The surface covered by the binder was a mostly helical face of an Hpt domain-containing protein from Oxynema. It combined a hydrophobic patch with several acidic side chains and a short glycine-rich loop. The binder was a nanobody (VHH). All structures and binding effects described here were predicted computationally, and none is an experimental observation.

Target sequence: MFDFERLEEISGGDLEFQREILEAFLEDSRETLVRVRQSWQSQDAGAIADGAHQIKGSSSNVGASSIQKIALELESQAKQGNLTDTLACIEGLEEQLDGVSLFIRERLSA

Starting nanobody sequence: QVQLVESGGGLVQAGGSLRLSCAASGSISSIDAMGWYRQAPGKQRDFLAVILEGGIAFYADSVKGRFTISRDNAKNTAYLQMNSLKVEDTAVYYCAATTEDNPGEKYWGQGTQVTVSS

The predicted pose of the binder on its target:
Amino acid sequence: MFDFERLEEISGGDLEFQREILEAFLEDSRETLVRVRQSWQSQDAGAIADGAHQIKGSSSNVGASSIQKIALELESQAKQGNLTDTLACIEGLEEQLDGVSLFIRERLSA
Amino acid sequence: QVQLVESGGGLVQAGGSLRLSCAASGSISSIDAMGWYRQAPGKQRDFLAVILEGGIAFYADSVKGRFTISRDNAKNTAYLQMNSLKVEDTAVYYCAATTEDNPGEKYWGQGTQVTVSS
Repeated sequence: MFDFERLEEISGGDLEFQREILEAFLEDSRETLVRVRQSWQSQDAGAIADGAHQIKGSSSNVGASSIQKIALELESQAKQGNLTDTLACIEGLEEQLDGVSLFIRERLSA
Repeated sequence: QVQLVESGGGLVQAGGSLRLSCAASGSISSIDAMGWYRQAPGKQRDFLAVILEGGIAFYADSVKGRFTISRDNAKNTAYLQMNSLKVEDTAVYYCAATTEDNPGEKYWGQGTQVTVSS
């Protein structure tokens, strides 16, 4: 799910700061993914690719490597106009973001 | 040793703008993350924004669309552009940073006062 070395690096080992960064990432990515799903419903492959590119960049920077991989695939499929495979990627991202939410919650219950 | 010094605070009319700076100095090879927080009297310190070394920024909902964080890596400086200021934005504003050369440490500035008058 995560590159933990990257998470430690950006947070300086401060779990509260790590939580704040990841919560902001989660919220931003969920907002983007809502727009991506709407774009899939309207068959706007360009808008899907743009949202996927945003999630890919954000996930790379925080070390969310599983999300980064799915976002890369989503961007690639959208650029090719393959809407069947983009739905599966969108659903995979939704699941992974729920996993991030669970990770944040468990880290704070120390 | 790393020191963070905030500047740019002051008194401003509601609806106005301010730009805060946070300059890092000392034994620094690379800054990972720089963030801004604020604390109003009698309240908890609130997270506002963070910017990572690659330029990707994240914001708290309370300031999204009004505040912009940026950084100049050559000067080891982060900026917080604050627009459309409200009386509720009155607080002491703090900068925080982490570095690659001191893993496990988070550095804080002394804070700069921002007062928004109606």

Residues are numbered sequentially along each chain, not by an antibody scheme, and every substitution was made in the nanobody. In the starting model, target Phe17 was surrounded by binder Ala33, Tyr37, Val50, Thr98 and Lys106. Binder framework residues Tyr37 and Phe47 met target Glu20, while binder Lys64 paired with target Glu31.

## Mutant 1: p.Ala33Met

Ala33 in CDR1, which rested against target Phe17, was replaced by methionine. The mutant ranked worse than the starting design. No reliable binding pose emerged, possibly because the longer side chain could not fit beside the aromatic ring.

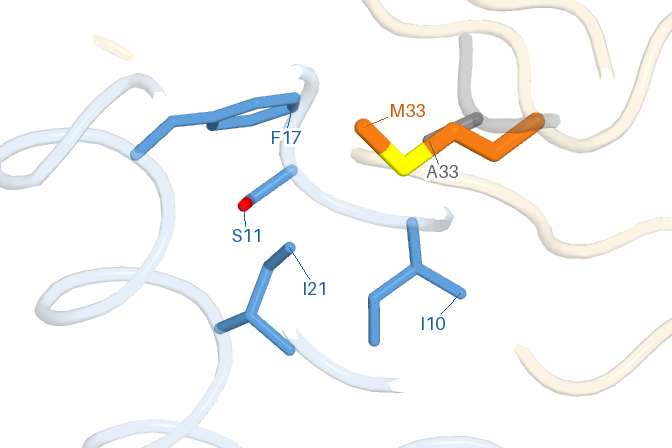
Close-up of p.Ala33Met, with the old side chain in gray, the new one in orange, and target Ile10, Ser11, Phe17 and Ile21 in blue. In every panel, a dashed line is a polar contact in that particular model; the text counts only contacts that most of the models share.

## Mutant 2: p.Ala33Glu

The same alanine next to target Phe17 was changed to glutamate. Predicted binding was reduced relative to the start, and the complex could not be modelled with confidence. Both added bulk and a charge against a hydrophobic surface may have contributed.

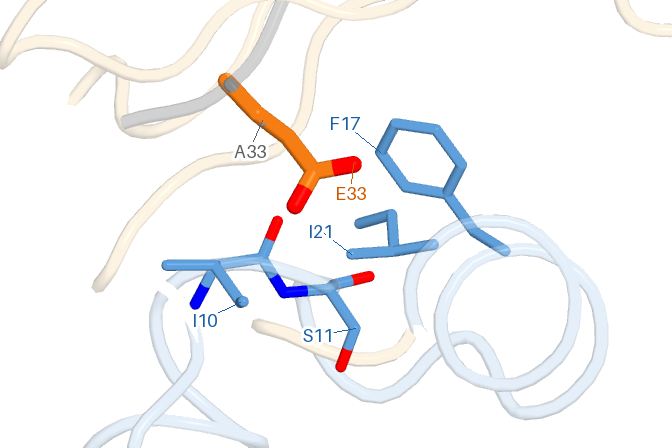
The p.Ala33Glu mutant laid onto the earlier pose, with target Ile10, Ser11, Phe17 and Ile21.

## Mutant 3: p.Glu53Leu

Leucine replaced Glu53 in CDR2, the salt-bridge partner of target Arg6. The substitution was computed to be unfavorable, so the starting design was retained. The new pose was uncertain, but leucine cannot form an ion pair, which offered a likely explanation.

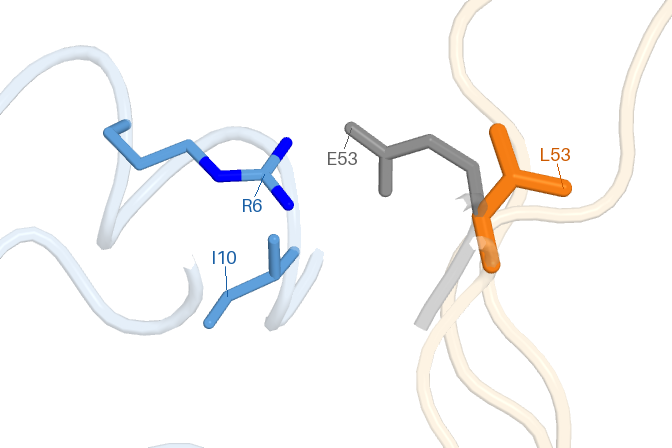
The p.Glu53Leu substitution beside target Arg6 and Ile10.

## Mutant 4: p.Asp32Leu

Asp32 in CDR1, which lay against the similarly charged target Glu9, was exchanged for leucine. Computed binding went up sharply, and this mutant became the best design so far, with p.Asp32Leu carried into all later mutants.

Leu32 contacted both Glu9 and Ile10 of the target. Elsewhere, binder Phe58 gained a contact with target Asp28, and binder Glu100 no longer held its charge near target Glu9. The gain probably reflected relief of charge repulsion together with added nonpolar packing.

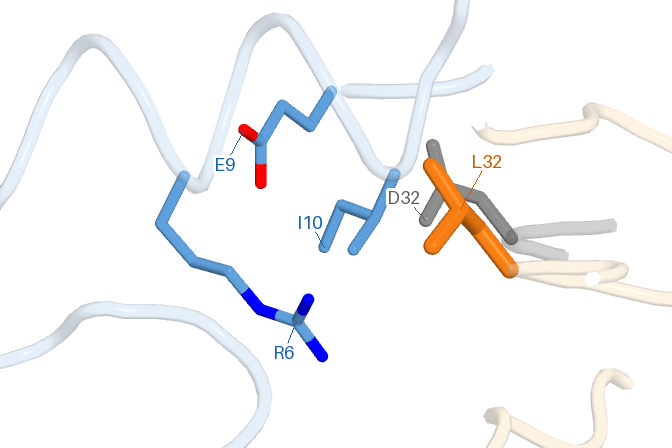
The p.Asp32Leu substitution with target Arg6, Glu9 and Ile10.

## Mutant 5: p.Ala33Leu

With Leu32 in place, the adjacent Ala33, still touching target Phe17, was also changed to leucine. This was predicted to be strongly deleterious, and no dependable pose was obtained. Methionine, glutamate and leucine differ in chemistry but are all larger than alanine, suggesting that space was the limit here.

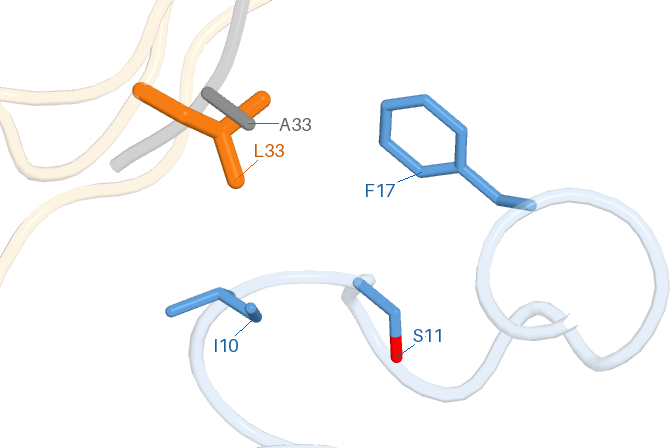
The p.Ala33Leu substitution with target Ile10, Ser11 and Phe17.

## Mutant 6: p.Lys106Trp

Tryptophan replaced Lys106 in CDR3, which lay along target Phe17 and formed a salt bridge with target Asp14. The mutant ranked far worse than the best design so far, and its interface was not confidently defined. Lysine probably suited the site by offering a flexible hydrocarbon stem to the ring and a positive tip to the carboxylate, a combination tryptophan lacks.

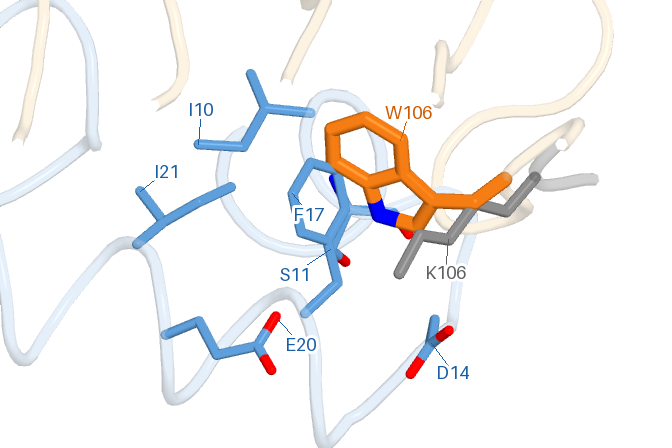
The p.Lys106Trp mutant laid onto the earlier pose, with target residues including Asp14, Phe17 and Glu20.

## Mutant 7: p.Tyr59Ser

Tyr59 in CDR2, which only grazed target Ala24, was shortened to serine. Predicted binding was essentially unchanged, and the substitution was not kept. Serine made the same marginal contact, suggesting that the ring contributed little to the interface.

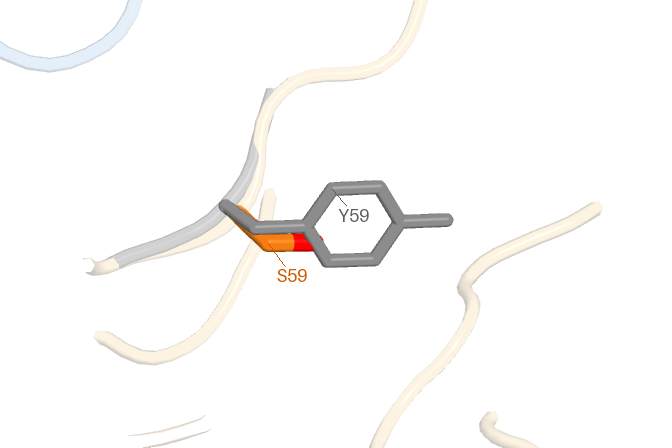
Close-up of p.Tyr59Ser, with no target residue near enough to be drawn.

## Mutant 8: p.Thr98Asn

Thr98 in CDR3 hydrogen-bonded to the backbone of target Ile10 and fitted against target Ile10, Ser11, Gly12 and Phe17. When it was changed to asparagine, computed binding went down steeply. The nanobody could not be placed reliably. Asparagine can also donate hydrogen bonds, but its amide may have had the wrong reach and shape to stand in for threonine's hydroxyl and methyl groups.

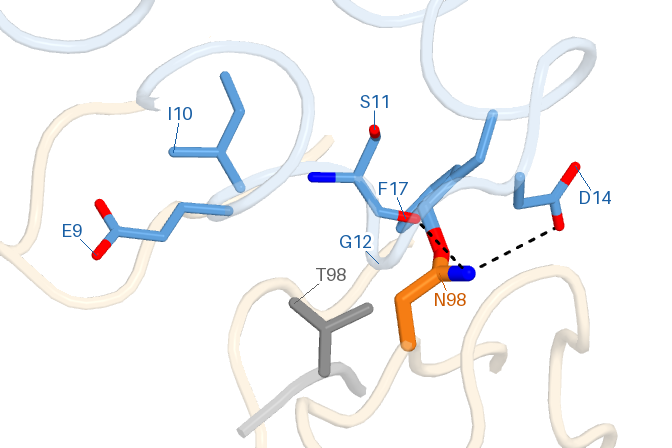
The p.Thr98Asn substitution with target residues including Ile10, Ser11, Gly12 and Phe17.

## Mutant 9: p.Phe58Val

Valine replaced binder Phe58 in CDR2, whose ring spanned target Ala24, Phe25, Asp28, Ser58 and Val62. The change was computed to be highly unfavorable and left the binding pose in doubt. Although hydrophobic, valine is short and branches close to the backbone, so it may have failed to reach this patch.

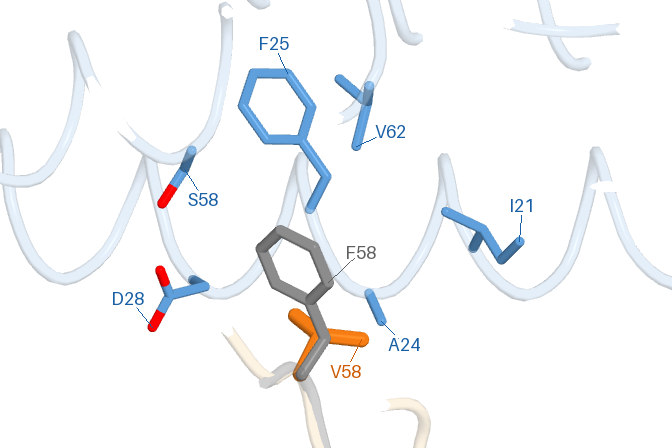
The p.Phe58Val mutant laid onto the earlier pose, with target residues including Ala24, Phe25, Asp28 and Val62.

## Mutant 10: p.Thr98His

Histidine was placed at position 98, where threonine bonded to the backbone of target Ile10 and sat among target Ser11, Gly12 and Phe17. Predicted binding was greatly reduced, with no trustworthy model of the complex. As with asparagine, a larger polar group probably could not preserve both the close fit and the hydrogen bond.

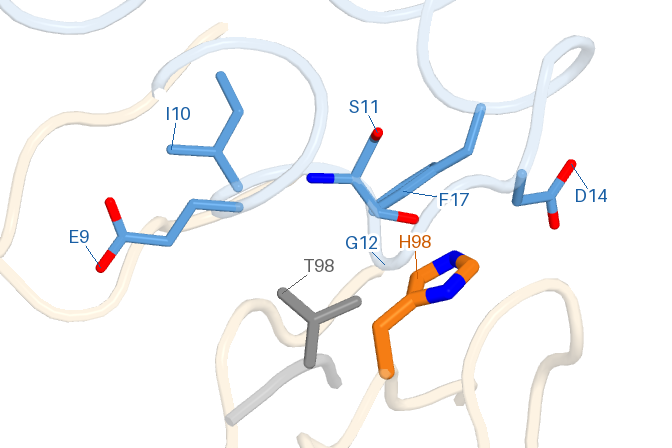
The p.Thr98His substitution with target residues including Ile10, Ser11, Gly12 and Phe17.

## Mutant 11: p.Leu52Pro

Leu52 in CDR2, which at this stage contacted target Asn61, was changed to proline. The mutant ranked far worse than the best design so far, and its contacts could not be assigned. Proline has less reach and restricts the backbone, so it may have both lost the contact and distorted CDR2.

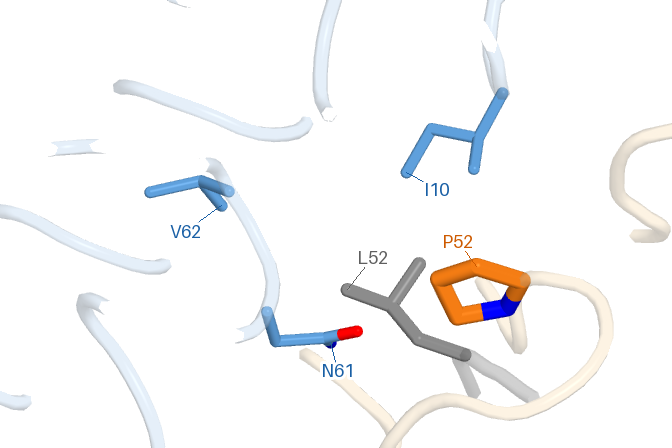
The p.Leu52Pro substitution with target Ile10, Asn61 and Val62.

## Mutant 12: p.Val50Asn

Asparagine replaced Val50 in CDR2, which sat against target Phe17 and Ile21. The substitution was predicted to be severely deleterious. No pose was well supported, but burying a polar amide against these hydrophobic side chains would plausibly leave its hydrogen-bonding groups unsatisfied.

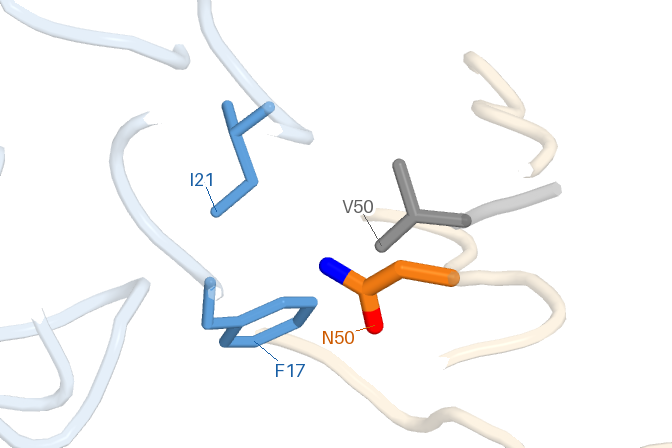
The p.Val50Asn substitution beside target Phe17 and Ile21.

## Mutant 13: p.Phe58Leu

Binder Phe58, in contact with target Ala24, Phe25, Asp28, Ser58 and Val62, was this time changed to leucine. Predicted binding was greatly improved. The mutant became the best design so far, and p.Phe58Leu was carried forward alongside p.Asp32Leu.

Leu58 retained the contacts with target Ala24, Phe25 and Asp28 but lost those with target Ser58 and Val62, so contacts alone did not explain the gain. Leucine may have fitted more easily than the rigid ring while keeping the reach that valine lacked.

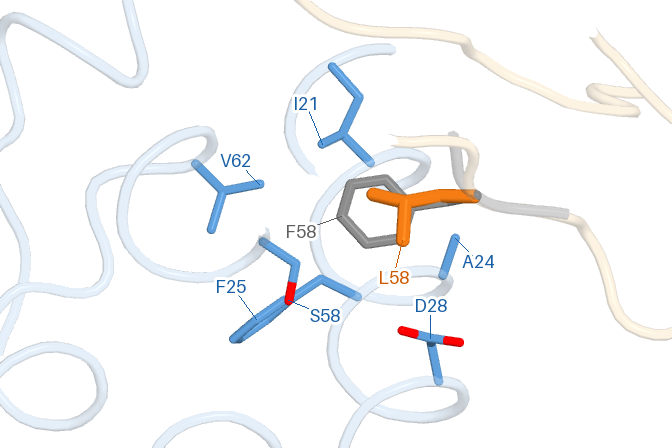
The p.Phe58Leu substitution with target Ile21, Ala24, Phe25, Asp28, Ser58 and Val62.

## Mutant 14: p.Ser30Arg

Ser30 in CDR1, which had no consistent contact with the target, was replaced by arginine. The change was predicted to be neutral and was not adopted. Arg30 brought its positive charge near target Arg6, but any repulsion appeared small, perhaps because a flexible side chain at the interface edge can turn toward solvent.

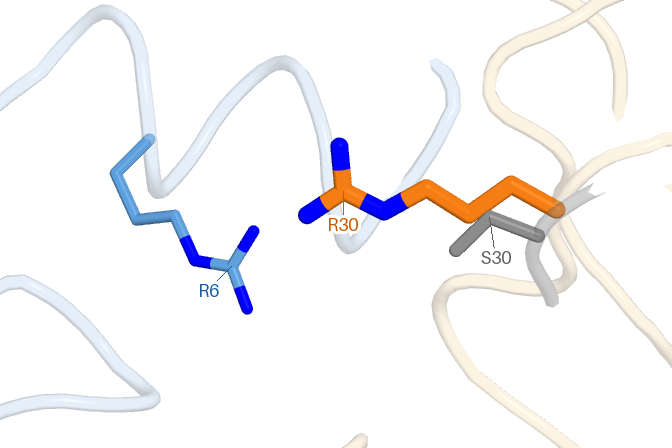
The p.Ser30Arg substitution beside target Arg6.

## Mutant 15: p.Glu105Met

Methionine replaced Glu105 in CDR3, which only brushed target Gly12 in the best design so far. Computed binding went down. Met105 touched the same glycine just as lightly, so the contacts did not account for the decline.

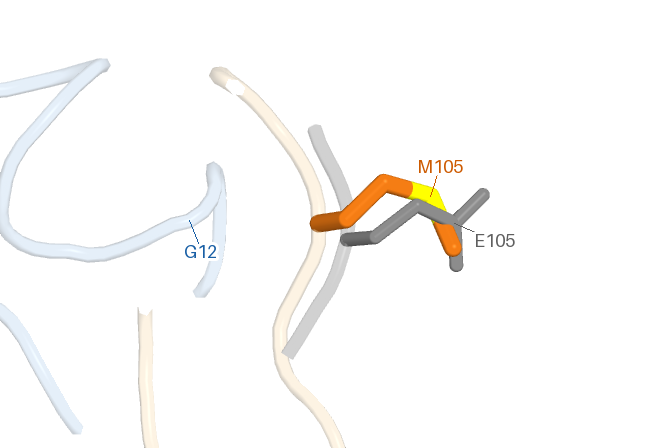
The p.Glu105Met substitution beside target Gly12.

## Mutant 16: p.Leu52Tyr

Leu52, still resting on target Asn61, was exchanged for tyrosine. This was computed to be strongly unfavorable, and the nanobody's placement became uncertain. The ring may have been too bulky. Together with the proline result, this suggested a need for a flexible aliphatic side chain of about leucine's size.

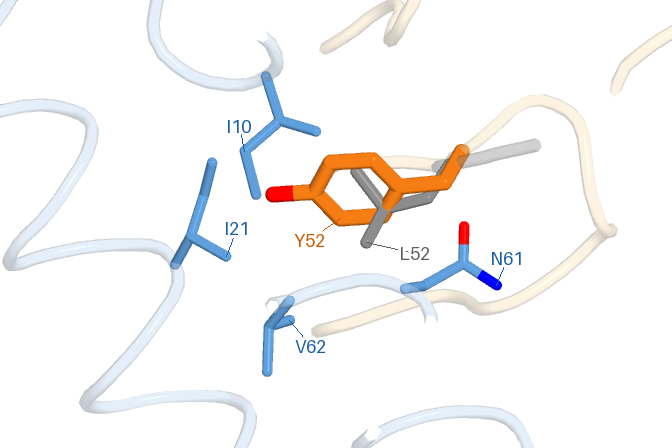
The p.Leu52Tyr mutant laid onto the earlier pose, with target Ile10, Ile21, Asn61 and Val62.

## Mutant 17: p.Ile56Gln

Ile56 in CDR2, which leaned on target Ser58 and Asn61, was changed to glutamine. The mutant ranked worse than the best design so far. Gln56 kept the contact with target Ser58 but lost the one with target Asn61. Although both partners are polar, the branched hydrocarbon seemed to cover them better than a flexible amide side chain.

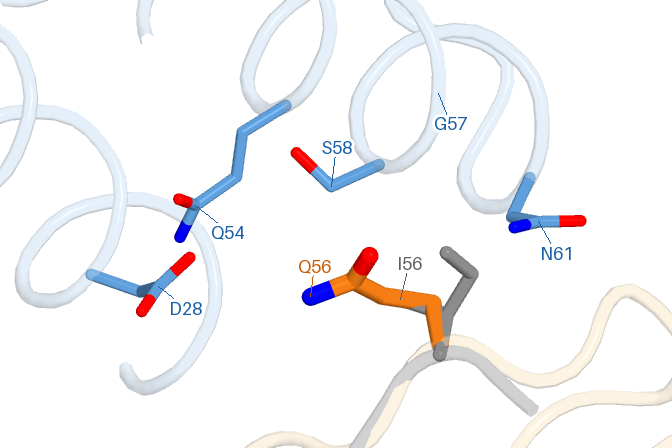
The p.Ile56Gln substitution with target Asp28, Gln54, Gly57, Ser58 and Asn61.

## Mutant 18: p.Glu53Tyr

Tyrosine replaced Glu53, which remained paired with target Arg6. Predicted binding was reduced. Tyr53 formed no salt bridge and only skimmed target Asn61.

Nearby contacts also shifted. Binder Ala33 and Leu52 reached target Ile21, and binder Val50 reached target Glu20, whereas binder Tyr37, Leu52 and Leu58 lost their packing against target Phe17, Asn61 and Phe25, respectively. Since leucine at position 53 had also ranked worse, loss of the ion pair was the simplest shared explanation.

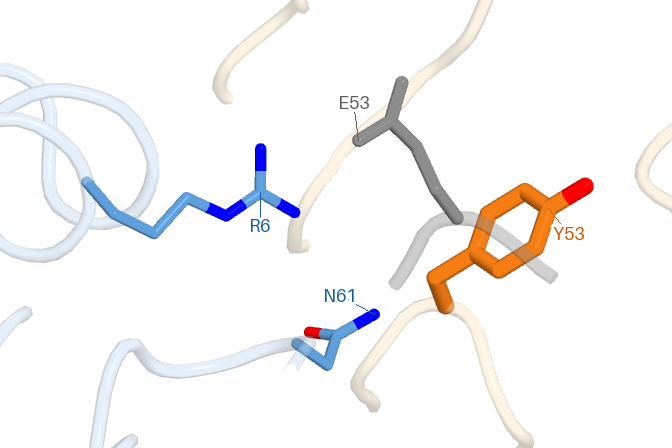
The p.Glu53Tyr substitution with target Arg6 and Asn61.

## Mutant 19: p.Glu105Gln

Glu105, in glancing contact with target Gly12, was changed to glutamine. The mutant ranked about level with the best design so far and was not retained. The faint contact persisted. Set beside the methionine result, this suggested that polarity mattered more here than charge, perhaps through solvation of the loop.

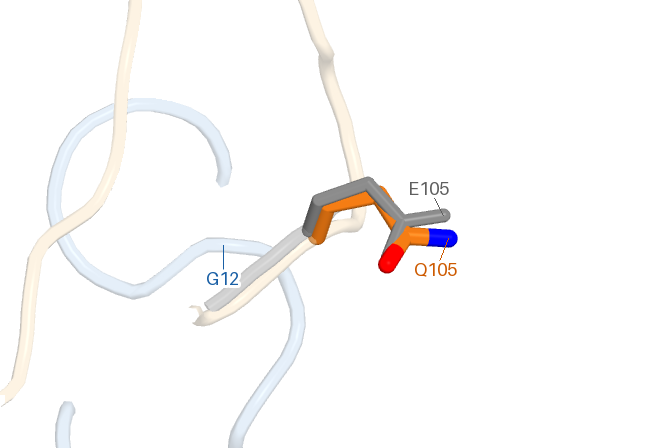
The p.Glu105Gln substitution beside target Gly12.

## Final design

The best design overall carried p.Asp32Leu and p.Phe58Leu. It ranked far better than the starting nanobody, and its interface was predicted with confidence.

Final nanobody sequence: QVQLVESGGGLVQAGGSLRLSCAASGSISSILAMGWYRQAPGKQRDFLAVILEGGIALYADSVKGRFTISRDNAKNTAYLQMNSLKVEDTAVYYCAATTEDNPGEKYWGQGTQVTVSS

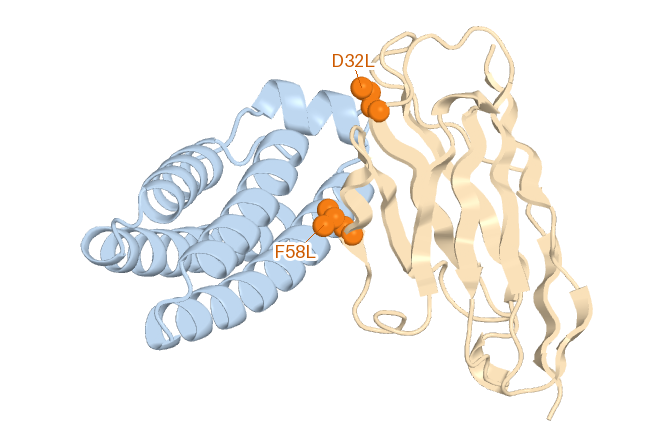
The whole final complex, with the target in pale blue, the nanobody in pale orange, and the side chains changed by p.Asp32Leu and p.Phe58Leu as orange spheres.

## What the predictions favored

The predictions favored closely fitted nonpolar side chains around target Phe17, with a small alanine at binder position 33 and a hydrophobic valine at 50. Leucine was preferred over aspartate at binder position 32, facing target Glu9 and Ile10, and over both phenylalanine and valine at binder position 58, facing target Ala24, Phe25 and Asp28. The aliphatic binder residues Leu52 and Ile56 suited the surface around target Asn61.

The favored polar residues had specific partners: binder Glu53 with target Arg6, binder Lys106 with target Asp14, and binder Thr98 with the backbone of target Ile10. Binder Tyr37, Phe47 and Lys64 also made contacts but were not varied. At the binder's periphery, Arg30, Ser59 and Gln105 were each tolerated without predicted gain.

Within the binder, the predictions argued against an acidic side chain at position 32, extra bulk at 33, 52 or 98, proline at 52, and a side chain as short as valine at 58. They also disfavored polar amides at 50 or 56, methionine at 105, and giving up the salt bridges at 53 and 106.